Target, an AlpA family phage regulatory protein from Pseudomonadota: MVSPLLRRPKVQSASGLSRSTLYLRISQGLWTKPVSLGGRSVAWPESEIMALNAARIAGLPNDEVRLLVKQLEAARSQIAKGVSSNEKAKL

Starting binder, a nanobody: QVQLVESGGGLVQPGGSLRLSCAASGFTFSSYAMNWYRQVPGQGLEWVTSILPSGFSIYADSVKGRFTVSRDNPKSTVSLQMNSLKPEDTGVYYCMANGVGPDGEEHWGQGTQVTVSS

Backbone model:
């Protein structure tokens, strides 16, 4: 269920992006923002890298890639729509 | 006025199938990402699947291989075929549309109940 978290060198290797291109894409909304591992350490879920690579391979236009990035980031959190999260509090 | 209306929910036995539909109006459907979320009893809202304008789709691991999302842009509908249903799939299923850019807004439907019980 939980996707491995990959540090930047692995993300670059898996995506073919240079460091500067990766962060440029993030600023343009074309790559997901990293998750914090604590302190200054960050990583990306492998599943997101795979989805973004698949989108590039499929030739999606930038506007669709931005929609994909929005959804991948949204999928990281579960937000109740007017409903209590009592199971989460129990665990 | 933006409107999303889900339908197709119901009671089904484990291992059964259901097909949900979401009819959209009041916005340019063909330029929005369409999404299915579910509210599982005692848990928060869980993302299920998304489908982009082109038909590019992504799925939560828990439903991959069992659920298939599709869209019909001329008819402004998105559908969710749910196969091999499990009791854990019980919940209220919501359709959601979101746009791109700084003005991109989320529009939510009212939900449709799916109950998987023996």
């Amino acid at each position: 269920m939980v996707s491995p978290l990959l540090r930047r060198p692995k993300v670059q290797s898996a995506s073919g992006l240079s460091r500067s291109t990766l962060y440029l894409r993030i600023s343009q909304g074309l790559w997901t923002k990293p998750v914090s591992l604590g302190g200054r350490s960050v990583a990306w879920p492998e599943s997101e890298i795979m989805a973004l690579n698949a989108a590039r391979i499929a030739g999606l236009p930038n506007d669709e890639v931005r929609l994909l990035v929005k959804q991948l980031e949204a999928a990281r959190s579960q937000i109740a729509k007017g409903v209590s999260s009592n199971e989460k509090a129990k665990l | 006025q933006v409107q999303l209306v889900e339908s197709g929910g119901g009671l089904v036995q484990p291992g059964g199938s259901l097909r949900l539909s979401c009819a959209a109006s009041g916005f340019t459907f063909s330029s929005y990402a369409m999404n299915w979320y579910r509210q599982v009893p005692g848990q928060g809202l869980e993302w299920v699947t998304s489908i982009l304008p082109s038909g590019f789709s992504i799925y939560a691991d828990s439903v991959k291989g069992r659920f298939t999302v599709s869209r019909d842009n001329p008819k402004s509908t998105v559908s969710l075929q749910m196969n091999s249903l499990k009791p854990e799939d019980t919940g209220v299923y919501y359709c959601m549309a979101n746009g791109v850019g700084p003005d991109g807004e989320e529009h939510w439907g009212q939900g449709t109940q799916v109950t998987v019980s023996s």

The site is mainly helical. It offers small alanines (A51, A54, A55, A58, A75), leucines (L67, L68 and, in a loop, L60) and the polar or charged E64, K70, Q71 and Q78. The binder meets it with all three CDR loops and some framework residues, and is numbered sequentially along its chain. All structures and binding effects here come from computation, not experiment. The starting design is the first running best.

## Trial 1: A33W and S54N

What happens with A33W in CDR1 and S54N in CDR2?

Prediction: The pair is computed to be strongly unfavorable. In the running best, A33 rests on target L67 and S54 hydrogen-bonds to target E64. The variant has no reliable pose. Tryptophan may be too bulky, or asparagine may disturb the hydrogen bonding, but the effects cannot be separated.

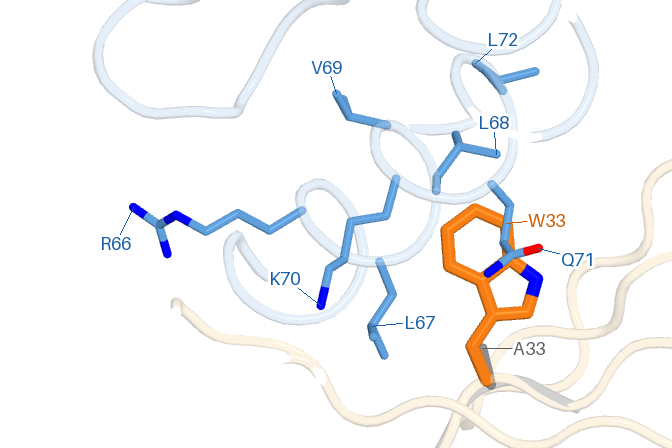
A33W, overlaid on the earlier pose near target L67, K70 and Q71, with the old side chain gray, the new one orange and target residues blue. Each close-up shows one of several predicted models, with close polar atoms joined by dashes; the text goes by what most predictions agree on, which may be fewer bonds.

## Trial 2: L52K and F56R

How does CDR2 respond to L52K with F56R?

Prediction: Binding is much weaker, and the model cannot place the binder with confidence. L52 normally lies against target E64, L67 and L68, and F56 covers target A54, A55 and L60. That surface is mostly nonpolar, so covering it with charged groups is probably costly, even with E64 nearby.

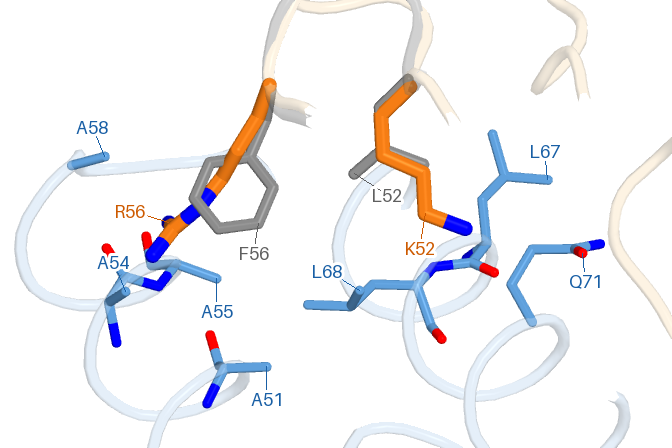
L52K and F56R, overlaid on the earlier pose beside target A54, A55, L67 and L68.

## Trial 3: I58P

What does I58P do in CDR2?

Prediction: The variant ranks lower. I58 packs against target L68, which proline only grazes. The binder shifts, L52 also leaves L68, and G99 loses its backbone hydrogen bond to target K70. Proline's short reach and restricted backbone may explain why the effect spreads.

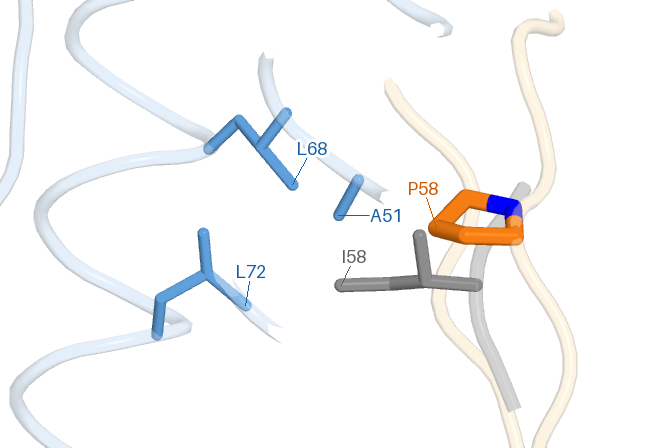
I58P with target A51, L68 and L72.

## Trial 4: F56I and V100I

What follows from F56I in CDR2 and V100I in CDR3?

Prediction: This design is expected to bind far worse. F56's contacts with target A54, A55 and L60, and V100's with target R66 and L67, give way to an uncertain pose. Both substitutions keep hydrophobic character, which suggests that shape matters at one position or both.

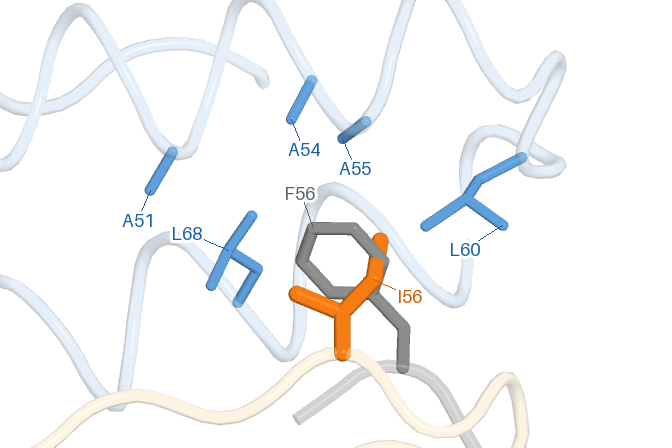
F56I with target A54, A55 and L60.

## Trial 5: L52D

What is the effect of L52D alone?

Prediction: It is expected to reduce affinity sharply, and no dependable pose emerges. Aspartate removes the nonpolar surface that meets target L67 and L68. It would also bring a negative charge close to target E64, so lost packing and repulsion may both contribute.

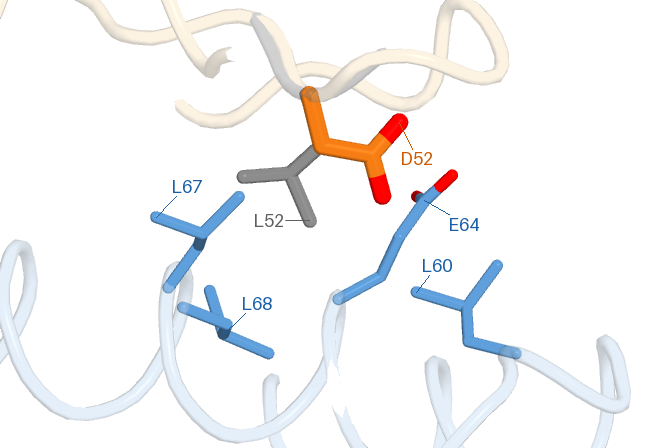
L52D, overlaid on the earlier pose among target L60, E64, L67 and L68.

## Trial 6: L52P

How does L52P fare at the same position?

Prediction: It ranks far below the running best, again without a trustworthy pose. Proline is uncharged, so avoiding charge is not enough. Its ring probably cannot span target E64, L67 and L68 as leucine does, and it may distort CDR2.

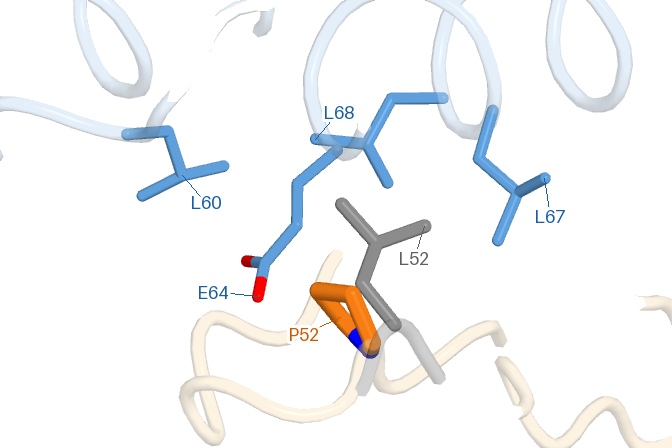
L52P with target L60, E64, L67 and L68.

## Trial 7: P53N

What changes with P53N in CDR2?

Prediction: Binding is weaker. P53 touches target E64 and L67, whereas asparagine keeps only E64. The proline ring likely provides a nonpolar face for the leucine, and may also hold the loop's turn in shape.

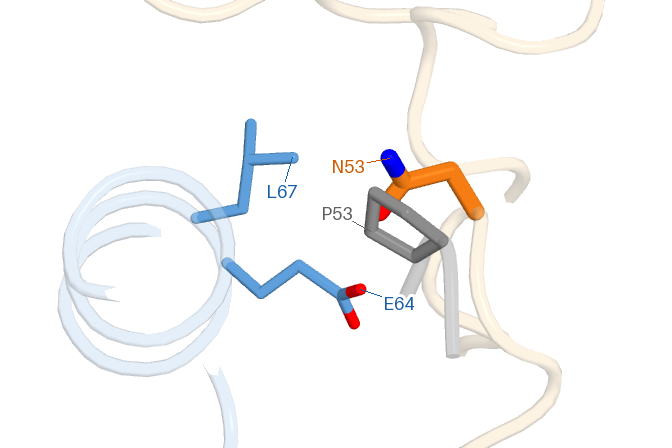
P53N with target E64 and L67.

## Trial 8: G99D

How does G99D affect CDR3?

Prediction: The ranking is essentially unchanged, and the substitution is not kept. Like glycine, D99 makes a backbone hydrogen bond to target K70. Aspartate could in principle pair with lysine, but no salt bridge appears, so the side chain seems to add little.

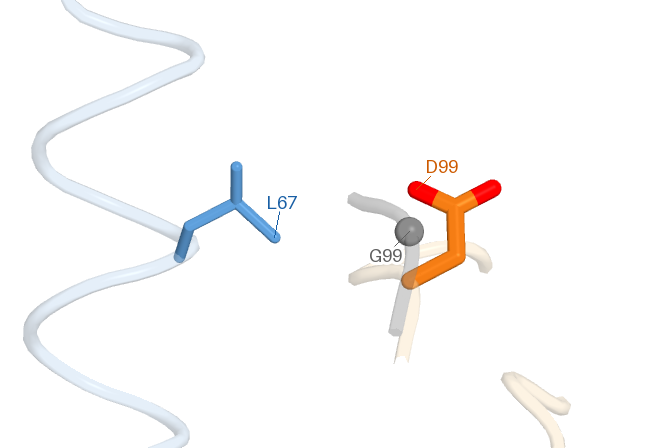
G99D beside target L67.

## Trial 9: A33M and F56L

What comes of combining A33M with F56L?

Prediction: The design is predicted to bind worse. M33 keeps target L67 and extends to Q71, while L56 keeps target A54 and A55 but loses L60. The binder moves: V100 gains target D63, but L52 leaves target E64 and L67, and P53 leaves L67 too. Methionine's extra reach does not appear to repay the lost CDR2 packing.

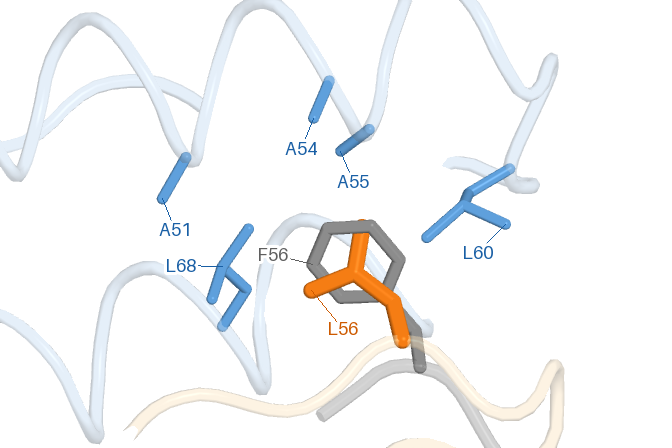
F56L with target A54, A55 and L60.

## Trial 10: F56L

What does F56L do on its own?

Prediction: It is computed to be highly unfavorable. This time L56 holds target L60 but loses A54 and A55, and V100 slips off target R66 as the pose changes. In both trials leucine covers only part of phenylalanine's patch, suggesting that the broad ring is needed. A33M may have softened the loss in trial 9.

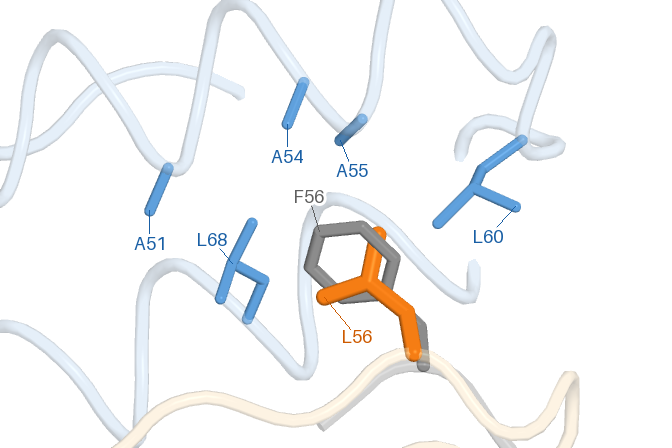
F56L with target A51, A54, A55, L60 and L68.

## Trial 11: N35S and P53R

What is the result of N35S in CDR1 with P53R in CDR2?

Prediction: The pair ranks lower. S35 hydrogen-bonds to target Q71, which N35 only brushes. R53 keeps proline's contacts with target E64 and L67 and adds a salt bridge to E64. However, the binder shifts, breaking G99's hydrogen bond to target K70 and V100's contact with target R66. The polar gains seem outweighed by the disturbance to CDR3.

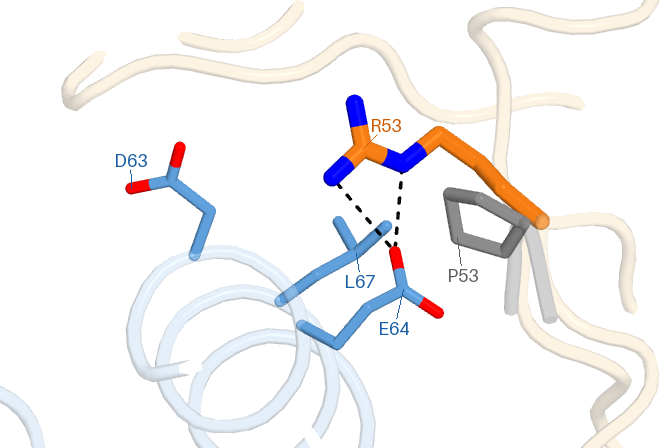
P53R with target D63, E64 and L67.

## Trial 12: N98Y and V100Q

How do N98Y and V100Q play out in CDR3?

Prediction: Binding stays about level, and neither substitution is carried forward. N98 only skims target L67, K70 and Q71, whereas tyrosine packs against K70. Q100 trades valine's contacts with target R66 and L67 for D63. A gain may offset a loss, or both changes may matter little.

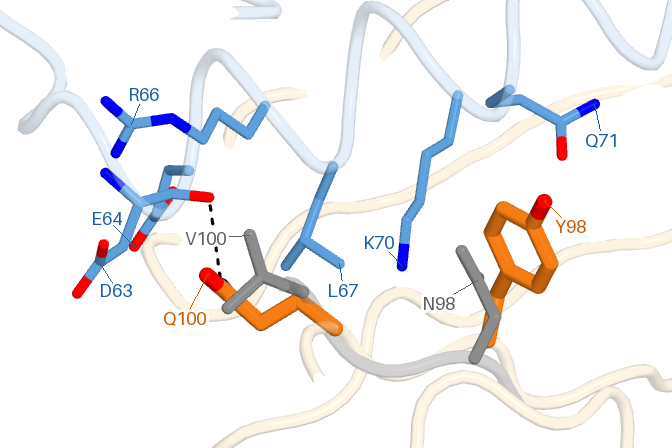
N98Y and V100Q with target D63, R66, L67, K70 and Q71.

## Trial 13: S54I and V100E

What happens when S54I accompanies V100E?

Prediction: The variant is expected to bind much worse, and its pose is unresolved. Isoleucine lacks the hydroxyl that suits S54 to hydrogen bonding with target E64. Glutamate puts a charge where V100 meets target R66 and L67. Either could be responsible.

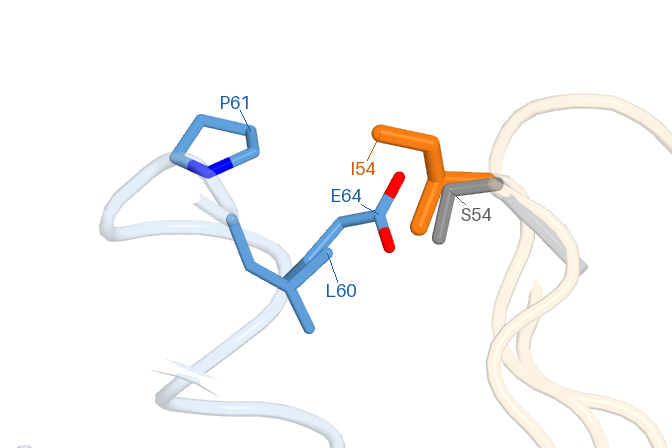
S54I, overlaid on the earlier pose near target L60, P61 and E64.

## Trial 14: N98L and G104Q

What do N98L and G104Q bring to CDR3?

Prediction: Together they are expected to enhance affinity, and both enter the running best. L98 settles against target K70 and Q71, and Q104 against K70, where the old residues make only glancing contact. Binder N35 now packs against Q71 too. Lysine and glutamine have nonpolar stems that the new side chains plausibly cover, though neither substitution is tested alone.

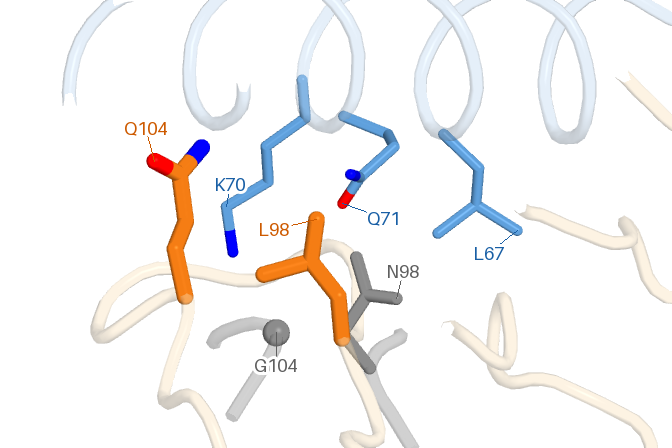
N98L and G104Q with target L67, K70 and Q71.

## Trial 15: L52P and G99S

How does the new running best take L52P with G99S?

Prediction: Binding is far weaker. P52 retains only target E64, and S99 gives up the hydrogen bond to target K70, just grazing L67. In the shifted pose, framework W47 gains target Q71 and Q78, and L98 moves from target K70 to L67. N35 loses target Q71 and P53 loses target L67. Given trial 6, L52P could account for the drop by itself.

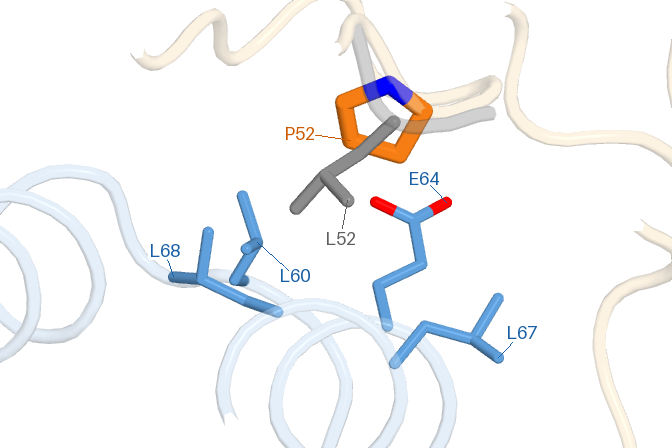
L52P among target L60, E64, L67 and L68.

## Trial 16: V100P

What is the effect of V100P in CDR3?

Prediction: The substitution is computed to be favorable and joins the running best. Valine packs against target R66 and L67, while proline only lightly touches L67 and K70. The gain appears nearby, as binder G101 and D103 form backbone hydrogen bonds to target K70. Proline probably holds the loop in a shape that presents its backbone to the lysine.

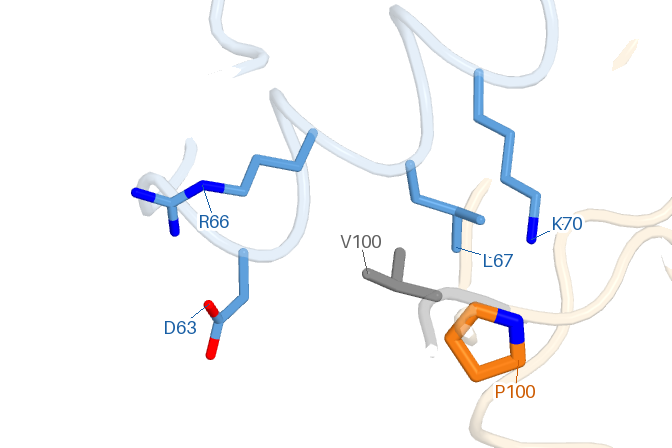
V100P with target D63, R66, L67 and K70.

## Trial 17: L52F and M96N

What follows from L52F in CDR2 and M96N in CDR3?

Prediction: The design is predicted to bind better, and both substitutions are kept. In the running best, L52 contacts target E64 and L68, and phenylalanine adds L67 and Q71. M96 has no stable contact, and N96 merely brushes target Q71. The ring's wider coverage is the likelier explanation, but no variant isolates it.

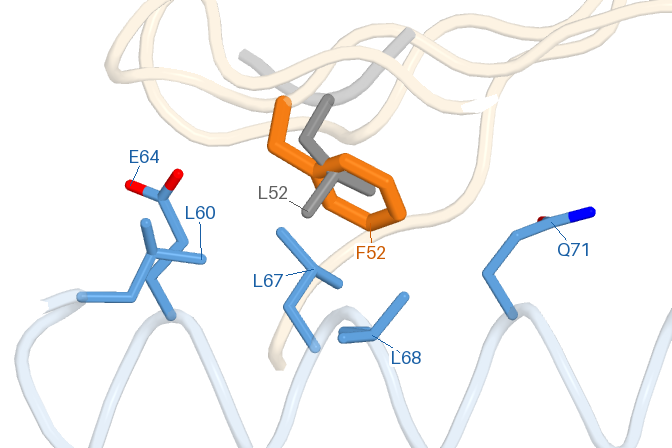
L52F with target L60, E64, L67, L68 and Q71.

## Trial 18: F56G

What does F56G do to this design?

Prediction: It ranks far lower, with no convincing pose. F56 now spans target A54, A55, A58 and L60. Small alanines likely leave a shallow surface for a flat ring to lie on, and glycine offers no side chain to cover it.

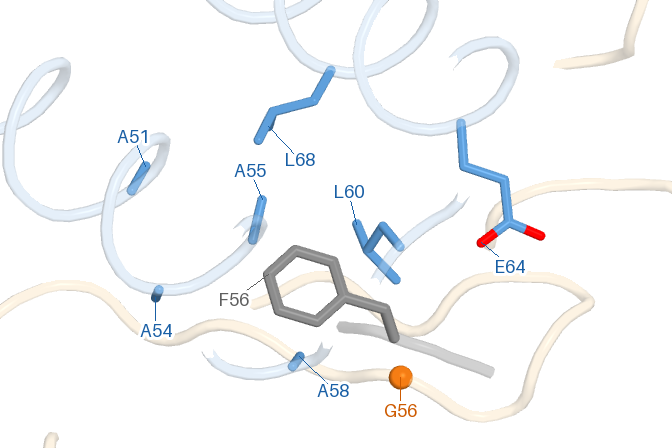
F56G with target A54, A55, A58 and L60.

## Trial 19: F56M and G99D

How do F56M and G99D fare together?

Prediction: They are expected to reduce affinity greatly. M56 leaves target A54 and A55 and lies against A58, G59 and L60, while D99 has no lasting contact in place of the bond to target K70. The binder repositions: A33 loses target L67, F52 gains target L60, Y37 moves from target Q78 to A75, and W47 from target A75 to A51. G99D was neutral in trial 8, which points toward F56M, although CDR3 has since changed.

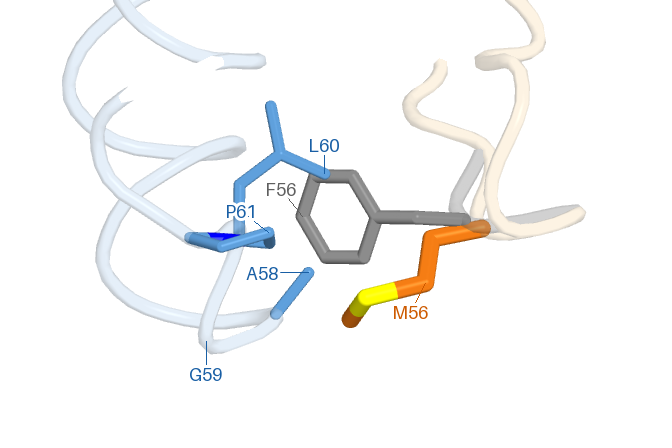
F56M near target A58, G59, L60 and P61, with the old binder overlaid on the new pose.

## The overall best

The design from trial 17 is the overall best, carrying L52F, M96N, N98L, V100P and G104Q. Its modelled interface is confident, and its predicted binding is far stronger than that of the start.

Final sequence: QVQLVESGGGLVQPGGSLRLSCAASGFTFSSYAMNWYRQVPGQGLEWVTSIFPSGFSIYADSVKGRFTVSRDNPKSTVSLQMNSLKPEDTGVYYCNALGPGPDQEEHWGQGTQVTVSS

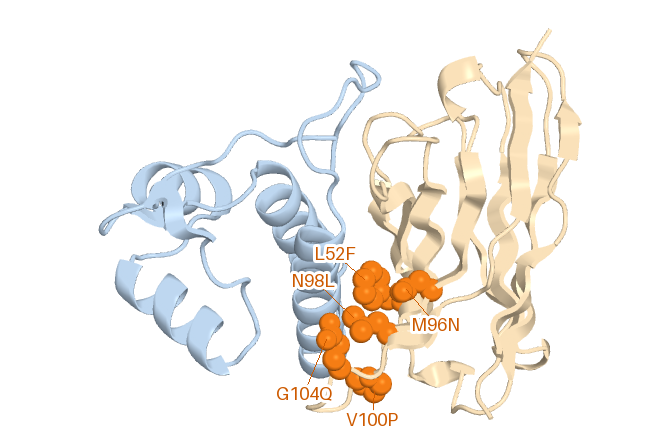
The final complex, with the target pale blue, the binder pale orange and side chains that differ from the start as orange spheres.

## What this target wants

The predictions favor broad hydrophobic side chains in CDR2. F56 covers target A54, A55, A58 and L60, and every design that replaces it ranks lower. Position 52 suits leucine or, in the best design, phenylalanine, over target L67 and L68. Between them, P53 packs against target E64 and L67, and the small, polar S54 hydrogen-bonds to E64.

In CDR3, they favor a loop shaped around target K70, with proline at 100, backbone hydrogen bonds from G99, G101 and D103, and leucine at 98 against K70 and Q71. Around this core, binder A33 meets target L67, I58 meets target A51, and N35 and Y37 hydrogen-bond to target Q71. Framework W47 covers target A75, while Y37, L45 and W108 pack against target Q78.

The predictions argue against charge or proline at 52, non-aromatic replacements at 56, proline at 58 and giving up P53. Replacing S54 looks risky, though it is tried only alongside other substitutions. Even a new salt bridge brings no predicted benefit when the binder shifts and loses contacts elsewhere.